Scientist: The binder covers a patch of loops and neighbouring helix on its target, SH3 domain-binding glutamic acid-rich-like protein.

The target sequence is: MVIRVFVASSSGSVAIKKRQQDVVRFLEANRIEFEEVDITMSEEKRQWMYKNIPEDRQPAQGNPLPPQIFSDDRYCGDYEGFFESKESNTVFSFLGLKPNLASKES

The starting design, a 91-residue minibinder, is: SLEEIEEELKLLFKAIFDSLYVGDELAGEAIESAERVIYAMRDFGSEDVKELEKLVKELKRKGLSKKERREILKRINIAAEKLLKMVKAAQ

How do they meet?

Colleague: The binder's helix 1 lies across the target's loops around S11, M41 and N63, a mixture of small polar groups and hydrophobic side chains. Its helix 4 faces the target's charged E43 and R46. All structures and binding effects here are computed, not measured, and may be mistaken.

Scientist: The binder's K14, in helix 1, rests against the target's S10. Would you expect K14I to loosen the hold?

Colleague: Yes, the predicted hold is far looser. No reliable bound arrangement emerges, so I can only infer that a branched hydrophobic side chain suits this polar loop poorly.

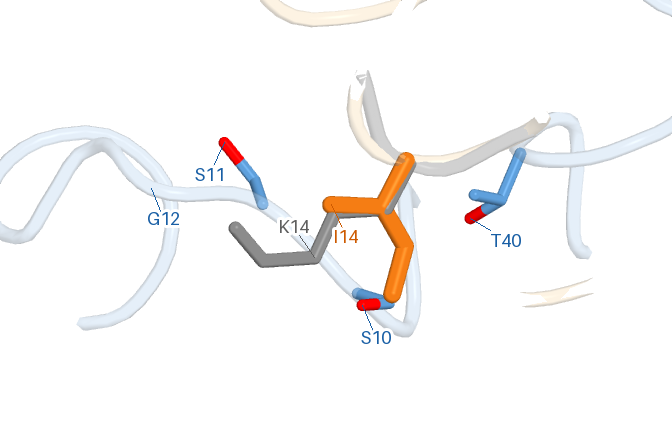
K14I laid onto the earlier design's pose, with the old side chain gray, the new one orange, and target S10, S11, G12 and T40 blue. These views use one predicted model apiece and draw its polar contacts as dashes; the discussion ignores those that don't recur across predictions.

Scientist: Does K14R, replacing that same lysine beside the target's S10, represent an improvement?

Colleague: Yes, a predicted improvement, and it becomes the current lead. Arginine lies against both S10 and S11 of the target. Its longer reach and broad polar tip probably fit the loop well enough to outweigh sitting near the target's K17, which is also positive.

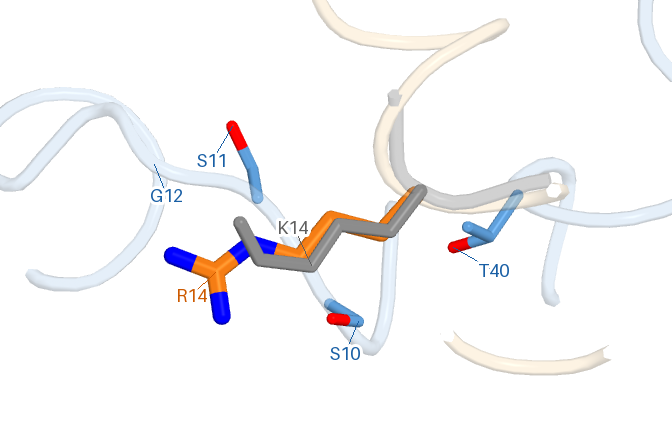
K14R with target S10, S11, G12 and T40.

Scientist: R14F puts an aromatic ring where arginine meets those serines. Is it predicted to strengthen or weaken binding?

Colleague: To weaken it greatly, leaving the binder's placement uncertain. Together with isoleucine, this suggests that position 14 needs a flexible, polar side chain, perhaps specifically a positive one.

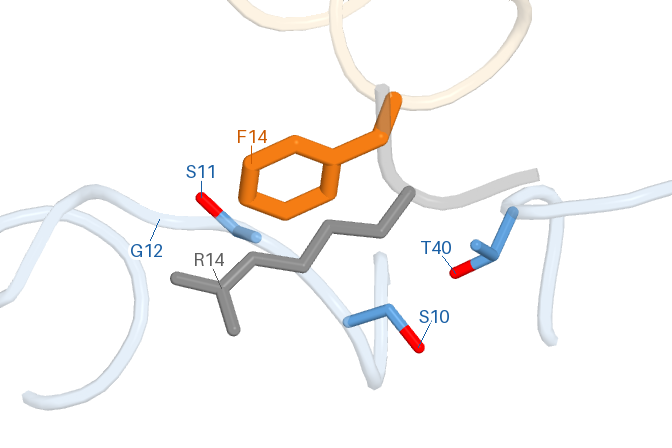
R14F with target S10, S11, G12 and T40.

Scientist: In helix 4, the binder's K74 leans on the target's E43. Does K74R tend to improve or spoil binding?

Colleague: It improves predicted binding greatly, so the current lead now carries K14R/K74R. Arginine keeps the packing and adds a salt bridge to E43, although the binder's F17 loses contact with the target's T40. The guanidinium group probably pairs with the carboxylate more readily than lysine's amine can from here.

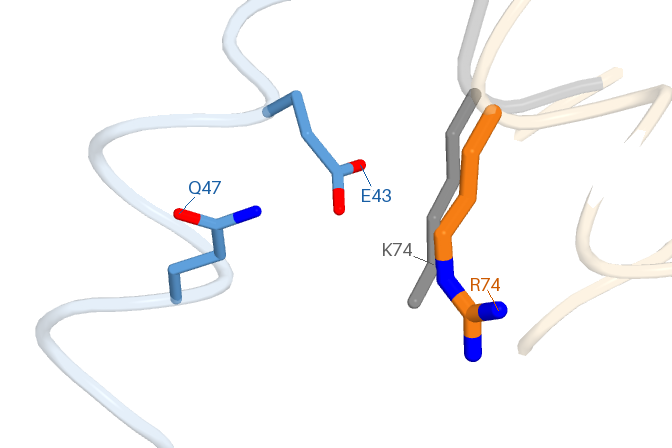
K74R with target E43 and Q47.

Scientist: The binder's D18, in helix 1, sits against the target's S11 and hydrogen-bonds to it and to the G12 backbone. Is binding impaired by D18E?

Colleague: Yes, severely in the prediction, which finds no dependable pose. The charge is unchanged, so the likely difficulty is the extra methylene, which may make the side chain too long for this close fit.

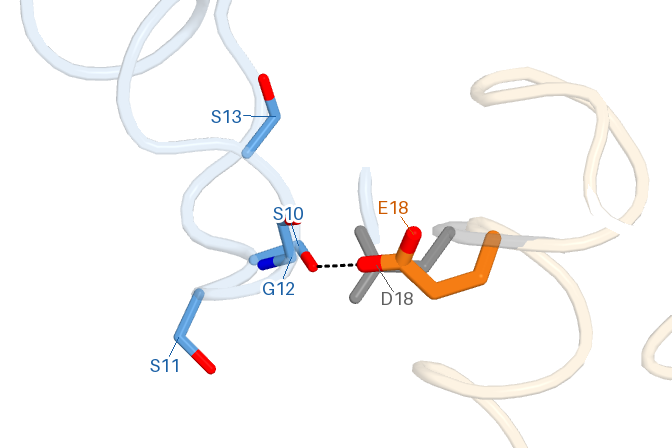
D18E with target S10, S11, G12 and S13.

Scientist: On the same helix, the binder's F13 presses against the target's M41. Would you expect F13I to loosen the hold?

Colleague: Yes, the modelled hold loosens sharply, and the complex is no longer well defined. Methionine often packs well against an aromatic face, which isoleucine lacks, so being hydrophobic may not be enough.

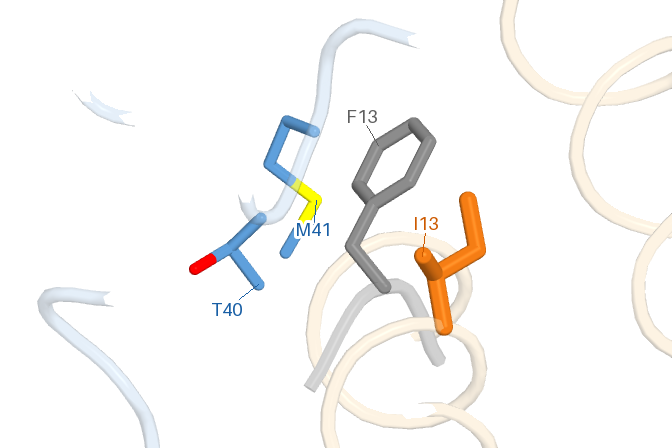
F13I with target T40 and M41.

Scientist: The binder's L20, further along helix 1, has a backbone hydrogen bond to the target's N63. Is the L20F variant an improvement?

Colleague: No, a large predicted regression, without a trustworthy pose. A backbone bond doesn't require leucine, so that contact doesn't explain it. The rigid ring may simply lack room.

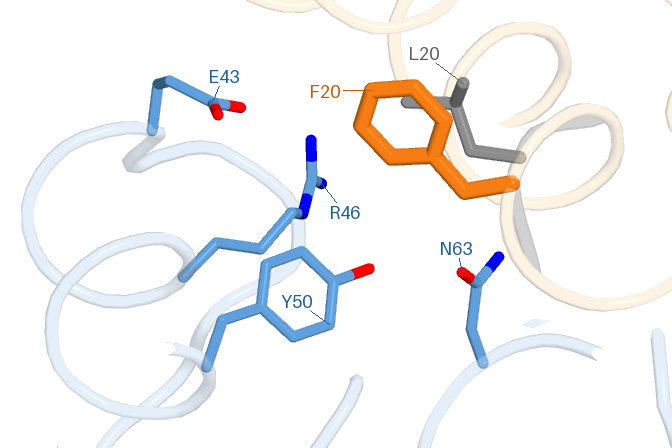
L20F with target E43, R46, Y50 and N63.

Scientist: D18H replaces the binder's aspartate that bonds to the target's S11 and G12. Does that strengthen or weaken predicted binding?

Colleague: It weakens it. Histidine rests on G12 but makes neither hydrogen bond. The binder's R14 also loses its packing with the target's S11, and its F17 with the target's I16. Aspartate may therefore help seat its neighbours as well as holding the loop itself.

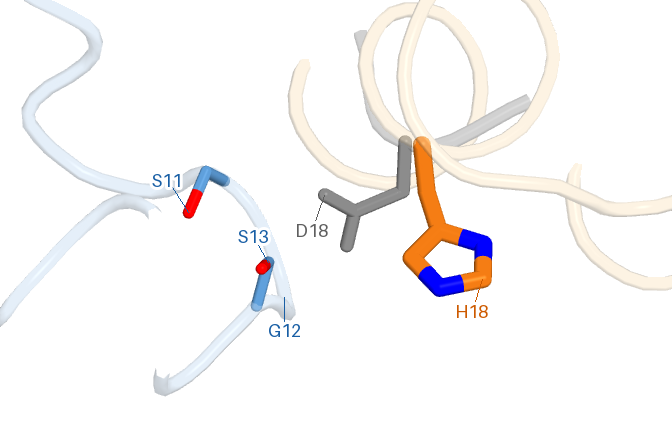
D18H with target S11, G12 and S13.

Scientist: In the current lead, E81 of helix 4 only grazes the target's M41, S42 and E43. Does E81T tend to improve or spoil binding?

Colleague: It spoils predicted binding badly, and no convincing complex forms. Such light contacts don't account for that. Glutamate does bond to the target's E43 backbone in the starting design, so reach may matter, as may threonine's poorer fit in helices.

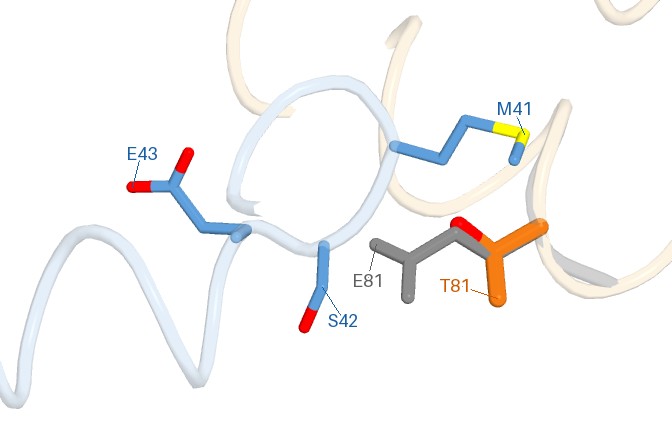
E81T laid onto the earlier design's pose, with target M41, S42 and E43.

Scientist: Is binding impaired by F13H, which changes the binder's ring against the target's M41?

Colleague: Yes, it is predicted to be heavily impaired, with no clear docking position. Histidine is aromatic but smaller and more polar, and probably makes a poor partner for methionine.

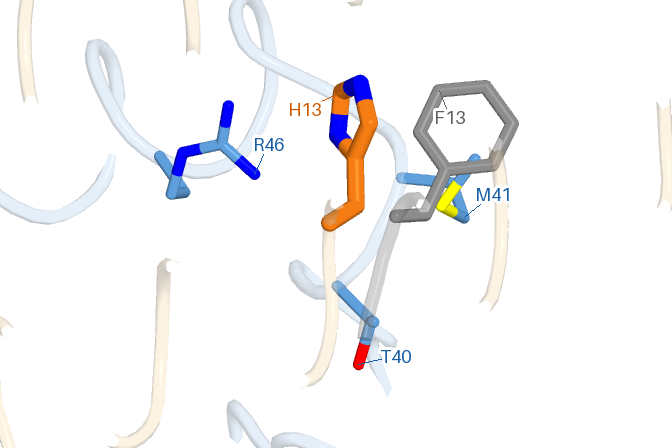
F13H with target T40, M41 and R46.

Scientist: The binder's R70, in helix 4, bonds to the target's N63 in the starting design but has no stable contact in the current lead. Would you expect R70E to loosen the hold?

Colleague: No, the predicted hold tightens greatly, and the current lead becomes K14R/R70E/K74R. Glutamate only brushes N63, while the binder's Y21 gains packing against the target's P64. These small changes hardly explain so large an effect. Reversing the charge might ease repulsion from the binder's R74 or the target's R46.

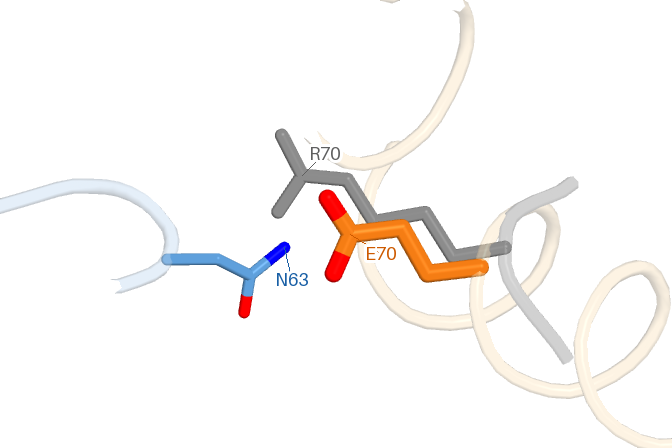
R70E with target N63.

Scientist: The binder's R74 packs against the target's E43 and forms a salt bridge with it. Does R74A represent an improvement?

Colleague: No, a large computed regression. Alanine still touches E43, but the bridge is gone. The binder's N77 also loses its hydrogen bonds to the target's M41 backbone and R46, and its V22 leaves the target's S13. New contacts from the binder's L20, Y21 and E70 to the target's R46, P66 and N63, respectively, don't compensate. The bridge probably helps align the whole interface.

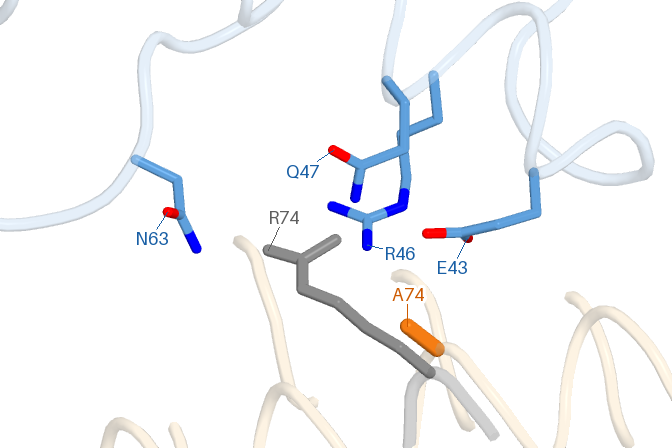
R74A with target E43, R46, Q47 and N63.

Scientist: The binder's F17, in helix 1, nestles among the target's A8, S11, I16, I39 and P66. Is F17Y predicted to strengthen or weaken binding?

Colleague: To weaken it drastically, with no secure placement on the target. Tyrosine adds only a hydroxyl, but this largely hydrophobic pocket may offer it neither space nor a hydrogen-bond partner.

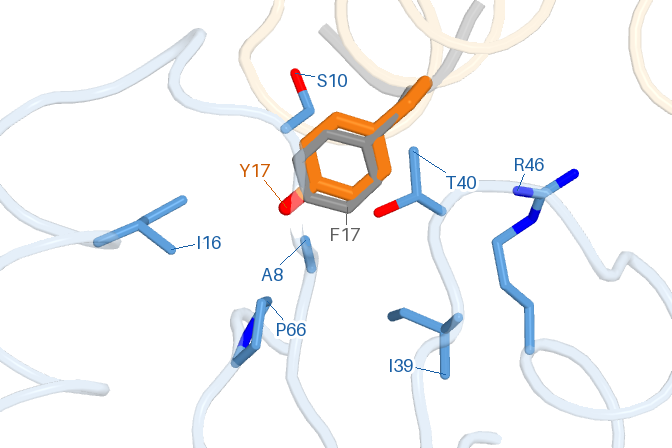
F17Y with target residues including A8, I16, I39 and P66.

Scientist: The binder's V22, also in helix 1, touches the target's S13. Does the V22W substitution tend to improve or spoil binding?

Colleague: It is expected to spoil it severely, and the bound geometry is unresolved. Tryptophan is presumably too bulky for a spot so close to the loop.

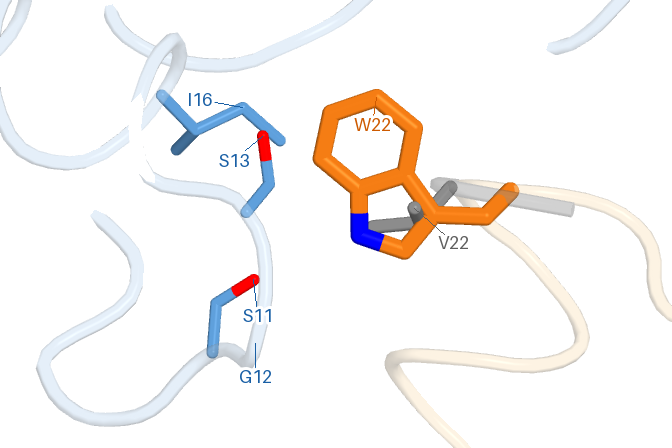
V22W laid onto the earlier design's pose, with target S11, G12, S13 and I16.

Scientist: F13Y adds a hydroxyl to the binder's ring lying on the target's M41. Is binding impaired?

Colleague: Yes, predicted binding falls steeply, and no credible pose remains. Burying the hydroxyl may be costly. Alongside isoleucine and histidine, this suggests a need for both phenylalanine's shape and its nonpolar character.

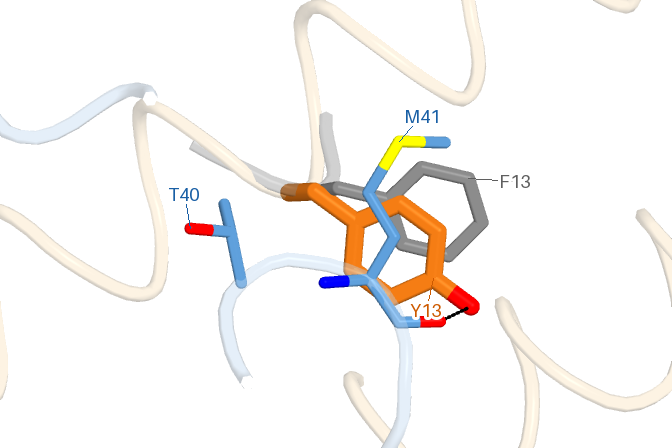
F13Y with target T40 and M41.

Scientist: R74E reverses the binder's charge at the salt bridge with the target's E43. Would you expect a looser hold?

Colleague: Yes, the modelled hold loosens, though less than with alanine. Glutamate still packs against E43, bringing like charges together, but forms a salt bridge with the target's R46. The binder's F17 also regains the target's T40. The substitute bridge may partly offset the repulsion, and alanine can bridge to neither partner.

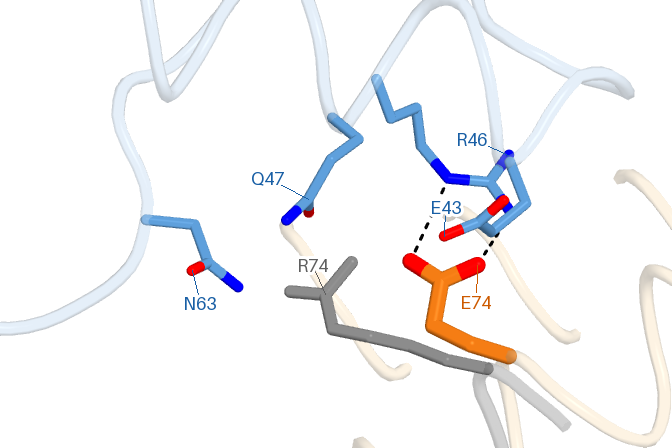
R74E with target E43, R46, Q47 and N63.

Scientist: With R70E in place, the binder's D18 still packs against the target's S11 and bonds to S11 and G12. Is D18E an improvement in this background?

Colleague: No, again a large predicted regression. This time there is a defined pose, and glutamate keeps the hydrogen bonds, but both it and the binder's R14 lose their packing against S11. The longer side chain seems to preserve the bonds at the expense of a snug fit.

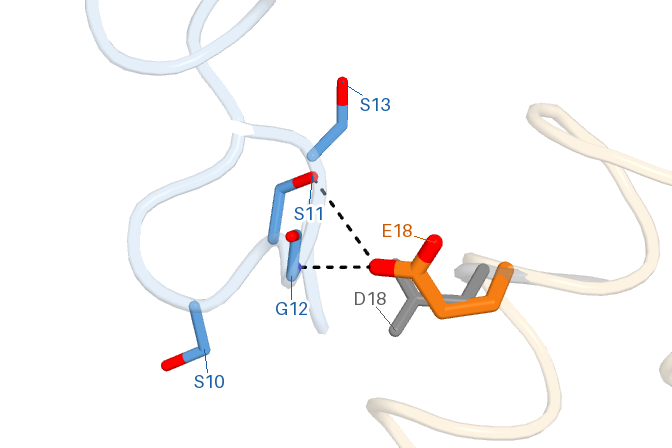
D18E with target S10, S11, G12 and S13.

Scientist: F17I replaces the binder's ring in the target's pocket around I16, I39 and P66. Does predicted binding strengthen or weaken?

Colleague: It weakens greatly, and the binder cannot be placed reliably. Isoleucine is hydrophobic, but probably too short and too differently shaped to fill the space the ring occupies.

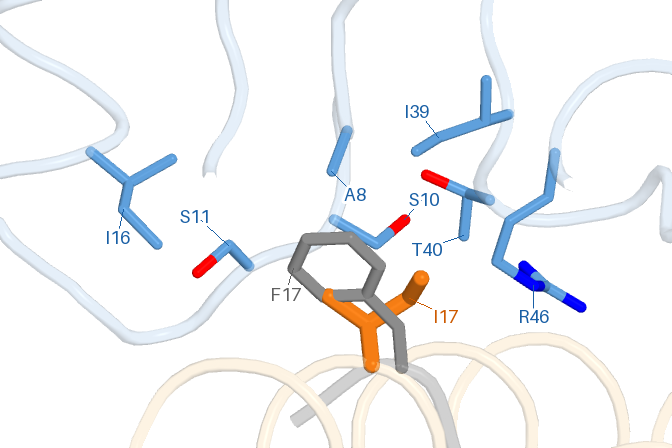
F17I with target residues including A8, S11, I16 and I39.

Scientist: Back at the binder's valine against the target's S13, does V22Y tend to improve or spoil binding?

Colleague: It spoils computed binding badly. Tyrosine hydrogen-bonds to the target's S13 side chain and backbone and packs against S13 and I16, while the binder's D18 loses its packing with the target's S11. Those gains would not suggest this result. As with tryptophan, a large ring may disturb how the loop sits against the helix.

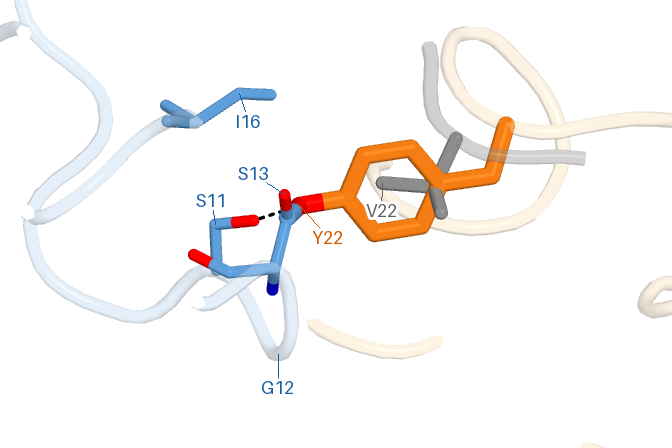
V22Y with target S11, G12, S13 and I16.

Scientist: Which design ranks best overall?

Colleague: The K14R/R70E/K74R variant, which is predicted to bind far better than the start and has a confidently modelled interface.

Its sequence is: SLEEIEEELKLLFRAIFDSLYVGDELAGEAIESAERVIYAMRDFGSEDVKELEKLVKELKRKGLSKKEREEILRRINIAAEKLLKMVKAAQ

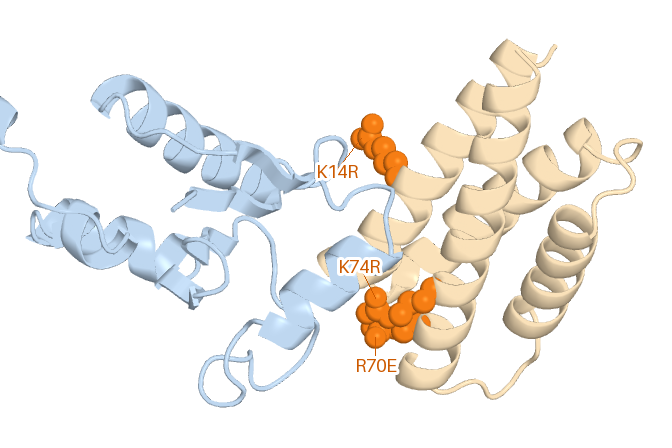
The whole final complex, with the target pale blue, the binder pale orange, and the side chains that differ from the start as orange spheres.

Scientist: What does this target want from a binder?

Colleague: On the binder's helix 1, the predictions favor phenylalanine at 13 against the target's M41, and at 17 in the hydrophobic pocket. Along the target's serine-rich loop, they favor arginine at 14, a short hydrogen-bonding aspartate at 18 and a compact valine at 22. The binder's L20 and Y21 meet the target's N63 loop, though no variant tests Y21.

On helix 4, they favor arginine at 74 to pair with the target's E43, and glutamate over arginine at 70. The binder's E81 bonds to the target's E43 backbone. Its N77 bonds to the target's M41 backbone and R46, and its I78 rests on E43, both without tested alternatives.

The predictions argue against polar rings or isoleucine at 13 and 17, hydrophobic residues at 14, larger side chains at 18, 20 and 22, threonine at 81, and losing the positive charge at 74. Added contacts appear to help only when the close fit around them survives.